Engineer: What surface does this 64-residue minibinder cover on its target, a DAC domain-containing protein from Gammaproteobacteria? Here are the sequences.

Target: MTPPERLRNLLLKVRDSLPNEEFCGVGVVVSRDIQLLPIASLCTDASLPAQQDLVEQIAECSLRSRSCHDGFQILSDKWQLIQRNQYFAPFPPADFRELIGSVNVGSRHMAARFGSLIESVVCTGLLSERDGVIVFEGGQPLD

Starting binder: MTLEIGDFKVEYAIEKDYDDPKSYQTRLNFYKDKKYLTFFLIDGALSDEQAEKIAKQIIDWYLA

Modelled complex:
Amino acid sequence: MTPPERLRNLLLKVRDSLPNEEFCGVGVVVSRDIQLLPIASLCTDASLPAQQDLVEQIAECSLRSRSCHDGFQILSDKWQLIQRNQYFAPFPPADFRELIGSVNVGSRHMAARFGSLIESVVCTGLLSERDGVIVFEGGQPLD
Amino acid sequence: MTLEIGDFKVEYAIEKDYDDPKSYQTRLNFYKDKKYLTFFLIDGALSDEQAEKIAKQIIDWYLA
Repeated sequence: MTPPERLRNLLLKVRDSLPNEEFCGVGVVVSRDIQLLPIASLCTDASLPAQQDLVEQIAECSLRSRSCHDGFQILSDKWQLIQRNQYFAPFPPADFRELIGSVNVGSRHMAARFGSLIESVVCTGLLSERDGVIVFEGGQPLD
Repeated sequence: MTLEIGDFKVEYAIEKDYDDPKSYQTRLNFYKDKKYLTFFLIDGALSDEQAEKIAKQIIDWYLA
């Protein structure tokens, strides 16, 4: 199973575990080196969830009722949650920057797509109410 | 809302997330010498303090 396929399966399980009333979307980055990522924590308490199961950990970080529920969950290439709820700010490519004001896109979609171009990033993904699960590798969606 | 950071001007606004209407995102538009440079969309409804912190970090990462 390729890393993007594994991430897609992970996010499908997360979707199934989230109550509808708590759902606020999910972003995930799988990275070889977190120190190279353009991320910033805005949660005052960045403690990782105590759950042993990765699906449950990601779901816990994504509950609307929690004070800390935005941003991207950062996984290592060993598929362990190593950082939670990070604002993830990859640099948009030049042709995309020229589309200011005329682009209807979500922050998670933009960050996931362009973040997957970062060398240390294995793959990225998002789970949204509108689009379901989308996974990116090298700037391209899986299927 | 507008920030002045050195030679940069940063306009930012909270908007509903396009993909998840129950969620928010923050658009940051970056200018130098009255010329548009780029925008970023950050997940979440950033406070003024958070927007300034993120804007400074983006400038340091990419624009300075």

Analyst: Mostly loops, with some helix. The binder's fourth strand and its helix lie against a largely hydrophobic stretch that includes target P38, I39 and Y87 to P92. A binder loop reaches a more polar area around target R108 and S128 to D131. Every structure and binding outcome here is computed rather than measured. Each candidate is compared with the baseline, the best design so far.

Engineer: Is D19A expected to increase affinity?

Analyst: No change is expected, so the baseline stays. Alanine removes a negative charge near target D131 and keeps this loop position's hydrogen bond to target R130. That bond joins backbone to backbone, which may explain why the side chain can go.

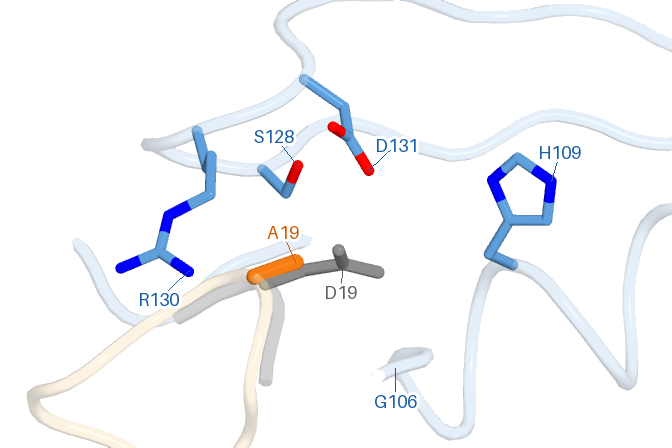
D19A near target S128, R130 and D131, with the old side chain gray, the new one orange and target residues blue. These views use one predicted model apiece and draw its polar contacts as dashes; a bond that most other predictions lack is treated as absent in the text.

Engineer: Imagine a version differing only by W61M. How would its affinity compare?

Analyst: Its predicted affinity is lower, and tryptophan stays. From the binder's helix, W61 lies against target P38 and I39, whereas methionine reaches only P38. A slim, flexible chain probably covers this nonpolar patch less well than a broad ring.

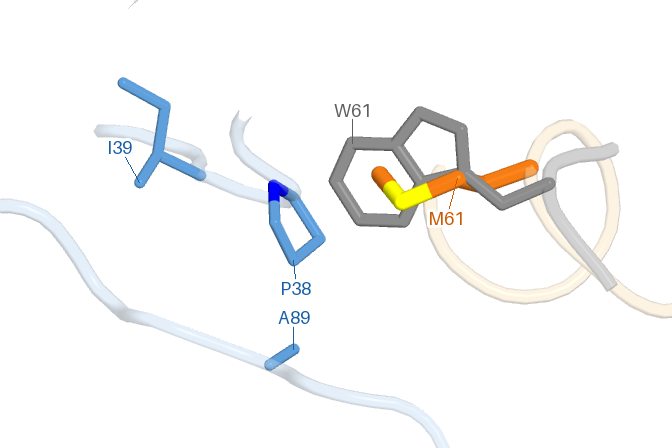
W61M beside target P38, I39 and A89.

Engineer: What does K22G+Y36L+W61K do to the interaction?

Analyst: It loosens it greatly in the prediction, and is dropped. Glycine keeps the binder loop's backbone hydrogen bond to target R64 but loses the packing there. On the fourth strand, leucine gives up tyrosine's hydrogen bond to the target R97 backbone and its contact with target I100. Lysine touches target P38 but not I39. The blame cannot be divided from this candidate alone.

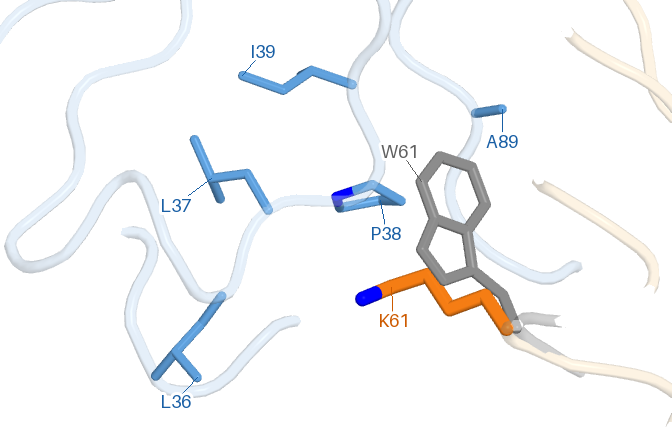
W61K with target L36, L37, P38, I39 and A89.

Engineer: Can I order Y62W without worrying about losing binding?

Analyst: Predicted binding holds steady, and the baseline keeps tyrosine. This helix residue packs against target F91 and hydrogen-bonds to the backbones of target A89 and F91. Tryptophan loses the F91 bond but adds contact with target P38 and P90, plausibly an even trade.

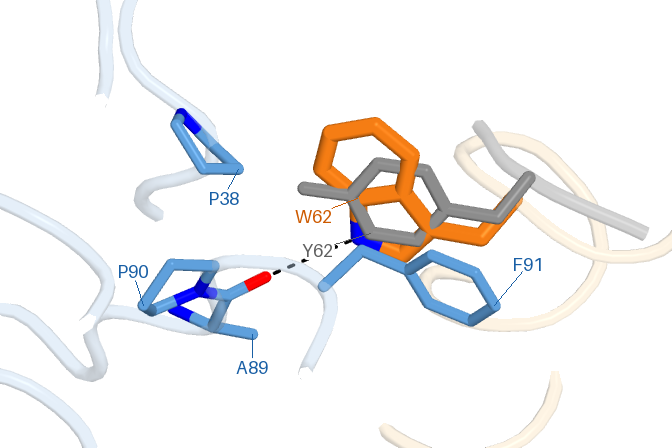
Y62W among target P38, A89, P90 and F91.

Engineer: For I42M, which way does binding move?

Analyst: Upward, by prediction, and this becomes the baseline. On the fourth strand, isoleucine contacts target Y87, while methionine reaches both Y87 and A89. Its longer, unbranched chain seems to fit this hydrophobic surface better. Hydrogen bonds also appear from binder S23 to target R64 and from binder Q25 to the target V105 backbone.

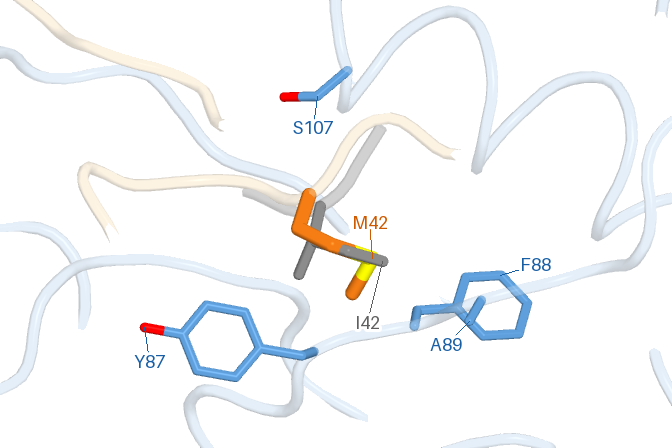
I42M next to target Y87, F88 and A89.

Engineer: Is Q25Y expected to raise affinity?

Analyst: No, a large decrease is expected, so glutamine stays. From the binder's third strand, its amide hydrogen-bonds to the backbones of target V105 and S107. Tyrosine still rests against S107 but makes neither bond, and binder D17 loses its salt bridge to target R108. The ring probably cannot put a polar group where the amide sits.

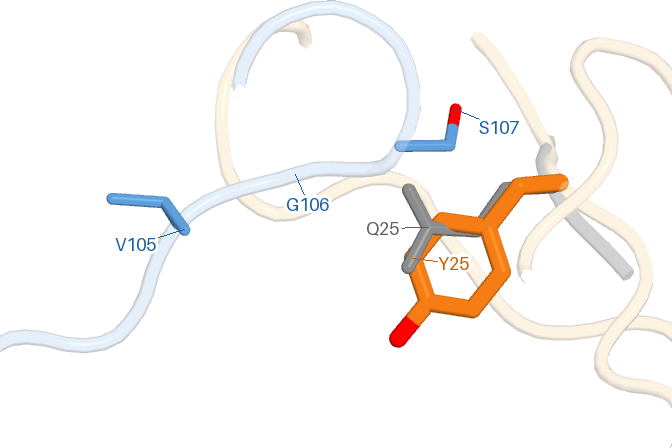
Q25Y facing target V105, G106 and S107.

Engineer: How would a version with L37Q+M42I+W61R compare?

Analyst: Its modelled affinity is much lower, and it is set aside. Binder position 37 only grazes target R97, as leucine or glutamine. Returning to isoleucine loses target A89, and arginine at 61 keeps target P38 but loses I39. Both losses echo earlier single substitutions, though their shares here are unknown.

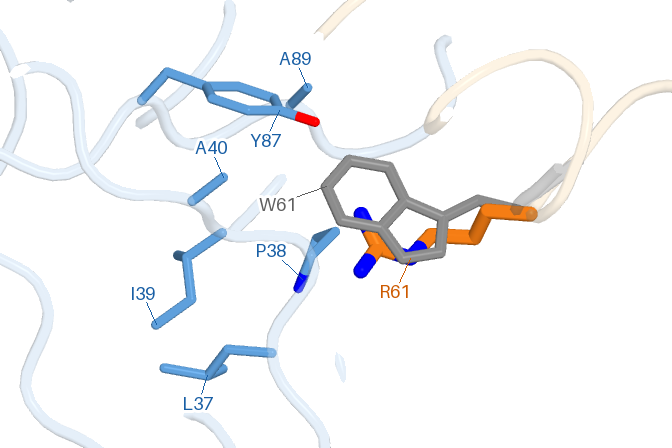
W61R near target P38, I39, A40 and A89.

Engineer: Say what D19F+D20L+Y31K does to the interaction.

Analyst: It is predicted to loosen it severely, so the baseline stands. No reliable bound arrangement emerges, which leaves the new contacts unknown. In the baseline, binder D19 and D20 lie against target S128, and D20 forms a salt bridge with target R108, while binder Y31 hardly meets target I100. Greasy side chains may suit that polar area poorly, but no substitution is isolated.

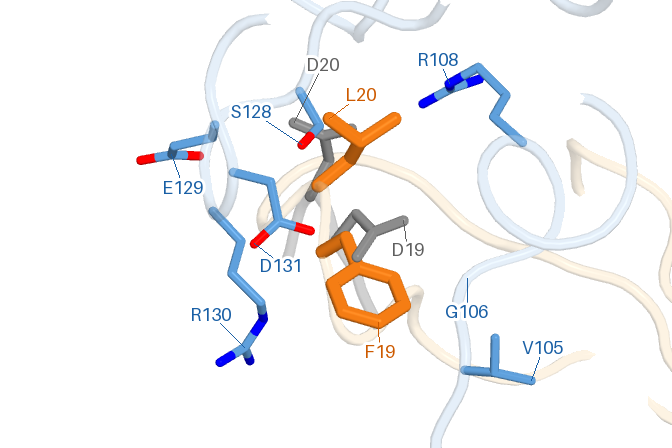
D20L and D19F laid onto the earlier design's pose, near target R108, S128, E129 and R130.

Engineer: Can I order F40H without risking binding?

Analyst: No, predicted binding falls sharply, and phenylalanine stays. From the fourth strand it contacts target A89, F91 and P92, whereas histidine retains only F91. A smaller, more polar ring is probably a poor match for this hydrophobic cluster.

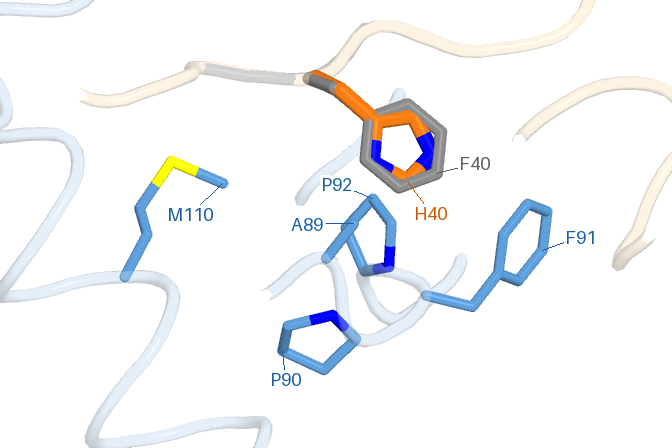
F40H against target A89, F91 and P92.

Engineer: Which direction does binding take with M42F?

Analyst: Downward in the model, so methionine remains. Phenylalanine touches the same target residues, Y87 and A89, so the local contacts do not explain the drop. Binder F39 does lose target I100, and perhaps the rigid ring shifts the strand.

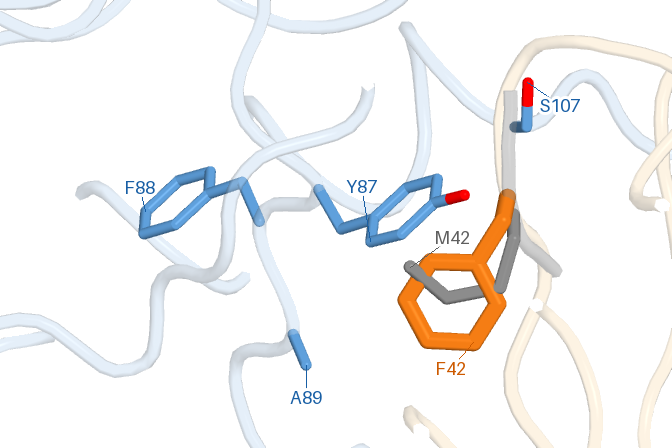
M42F beside target Y87, F88 and A89.

Engineer: Should D20E+F40Y+M42N increase affinity?

Analyst: No, a steep decrease is expected, and none is kept. The complex is too uncertain to read new contacts from. Glutamate lengthens the acid that pairs with target R108, while tyrosine and asparagine bring polar groups to the surface around target A89. Burying those groups could be costly, but the cause is unresolved.

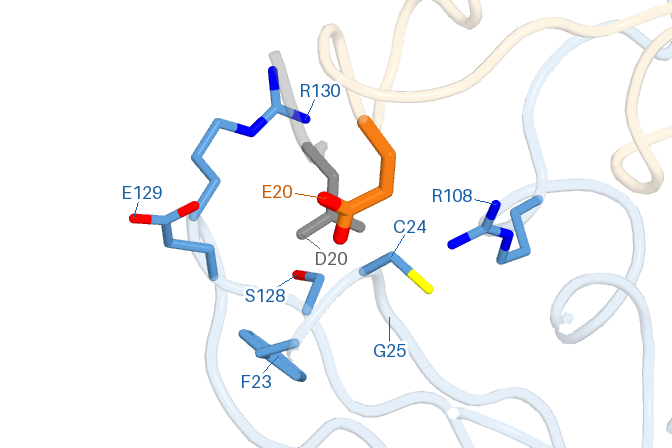
D20E near target C24, R108, S128 and E129.

Engineer: Imagine the baseline with K22A+L41I+Q50R. How does it compare?

Analyst: Predicted affinity is far lower, and the baseline is unchanged. Alanine loses the binder loop's backbone bond to target R64. On the fourth strand, isoleucine keeps target S107 and M110 but loses V105. In the helix, arginine swaps packing against target L42 for a bond to its backbone. Binder D19 and D20 also lose their links to target R130 and R108, so the damage may be spread out.

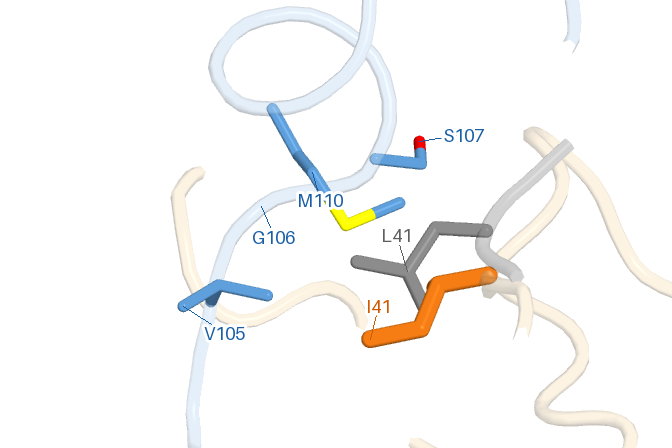
L41I with target V105, S107 and M110.

Engineer: What does Q25L do to the interaction?

Analyst: The prediction is that it loosens, so glutamine stays. Leucine touches target S107, but its side chain cannot hydrogen-bond to the backbone there or at V105. The binder loop again loses its bonds to target R130 and R108. Together with Q25Y, this suggests that the amide helps seat the neighboring loop.

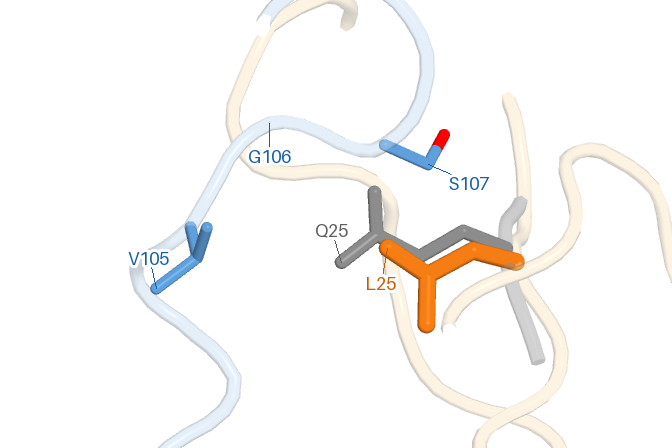
Q25L beside target V105, G106 and S107.

Engineer: Can I order D19S+D20T+K22R and expect binding to survive?

Analyst: No, computed binding drops heavily, and the candidate is discarded. These loop positions hold target R130, R108 and R64 in the baseline, but the variant has no dependable placement. Threonine cannot form the salt bridge that binder D20 makes, though that is only one possible cause.

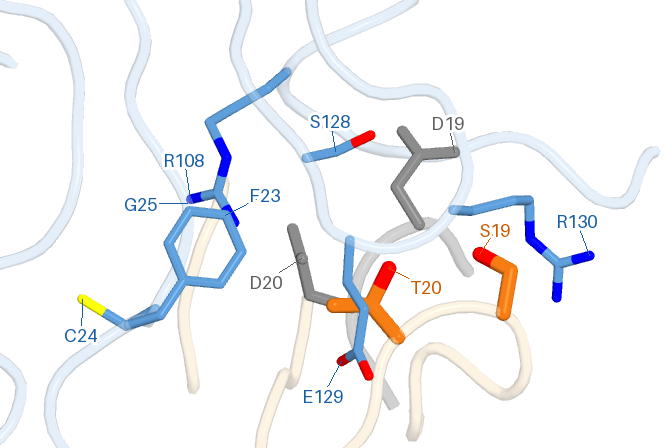
D20T and D19S laid onto the earlier design's pose, near target R108, S128, E129 and R130.

Engineer: For Y18P+D20Q+D43P, which way does binding go?

Analyst: Upward in the prediction, and all are carried into a new baseline. Proline at 18 contacts target V105 and G106, where tyrosine reached N104, V105 and R130. Glutamine at 20 gives up the target R108 salt bridge, keeps the bond to the target E129 backbone and packs against target C24 and G25. Proline at 43, on the fourth strand, still touches target D70 but loses G71 and R108. Binder D19 gains a salt bridge to target R130 and bonds to the target G106 and E129 backbones.

Removing acids near target E129 and D70 may ease repulsion, and proline may stiffen the loop. No single substitution can take the credit, but the salt bridge from binder D20 appears dispensable in this combination.

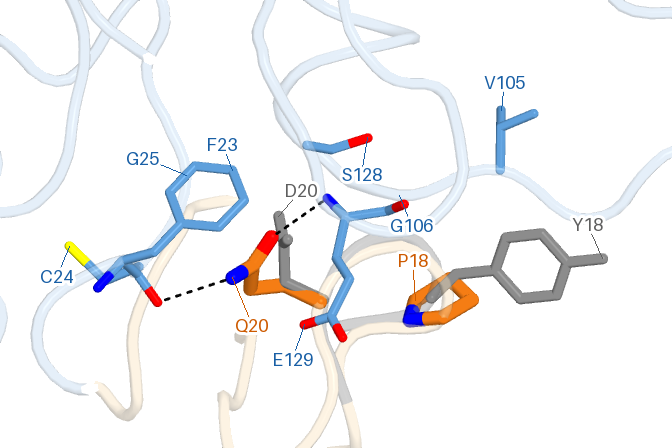
D20Q and Y18P with target C24, G25, V105, G106 and E129.

Engineer: Is W61K alone expected to increase affinity?

Analyst: No, a large decrease is expected, and tryptophan stays. Lysine keeps target P38 and loses I39, as methionine does, but also brings a charge to a nonpolar patch, which may explain its greater cost. It could account for much of the drop with K22G+Y36L+W61K, although the baseline differs.

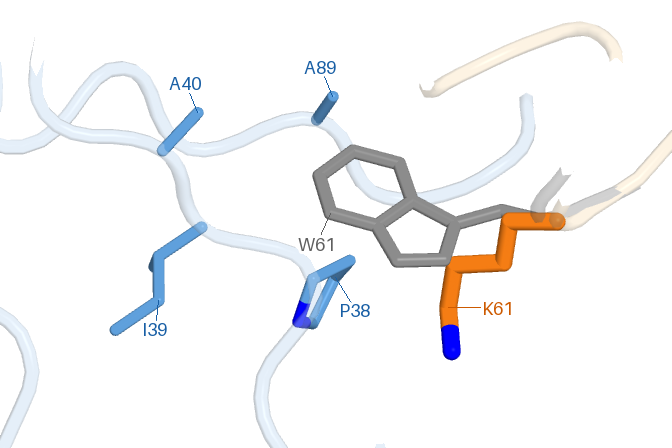
W61K by target P38, I39, A40 and A89.

Engineer: How would a version with Q57F compare?

Analyst: Its predicted affinity is higher, making it the baseline. Glutamine at this helix position has no lasting contact with the target, while phenylalanine packs against target P38, I39, A40 and A89. Binder Q50, K53 and I54 also gain contact with target L42. Binder W61 loses target I39, but the new ring covers it and probably fills unused hydrophobic space.

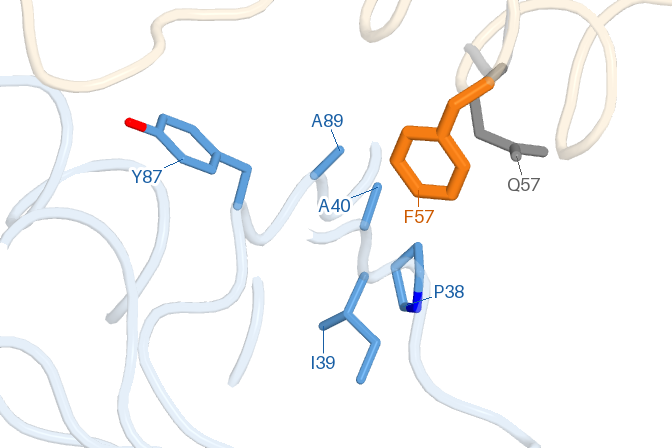
Q57F among target P38, I39, A40 and A89.

Engineer: Which design comes out best overall?

Analyst: The one carrying Y18P+D20Q+I42M+D43P+Q57F. It is predicted to bind far better than the start, with a confidently modelled interface.

Final binder: MTLEIGDFKVEYAIEKDPDQPKSYQTRLNFYKDKKYLTFFLMPGALSDEQAEKIAKFIIDWYLA

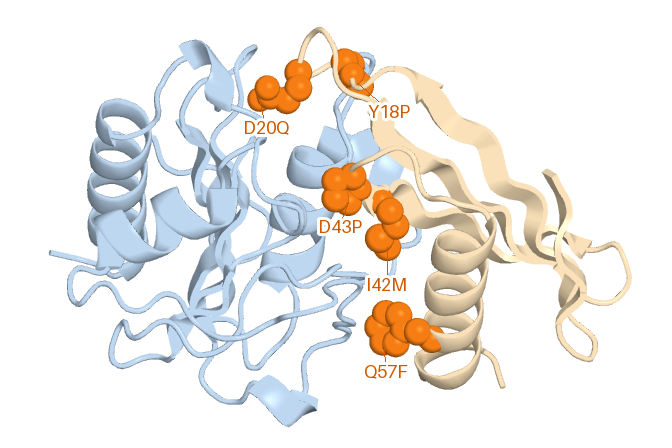
The whole final complex, with the target pale blue, the binder pale orange and side chains that differ from the start as orange spheres.

Engineer: So what does this target want from a binder?

Analyst: The predictions favor broad hydrophobic coverage from the strand and helix. That means phenylalanine at binder 40 against target A89, F91 and P92, and flexible methionine at binder 42 across target Y87 and A89. Aromatic rings at binder 57 and 61 cover the area around target P38, and binder 62 accepts tyrosine or tryptophan.

On the polar side, they favor glutamine at binder 25, bonded to the target S107 backbone, and a loop that pairs with the backbone of target E129 and R130. Binder P18, Q20 and P43 are supported only as a set.

They argue against histidine at binder 40, phenylalanine at 42, tyrosine or leucine at 25, and a slimmer or positively charged side chain at 61.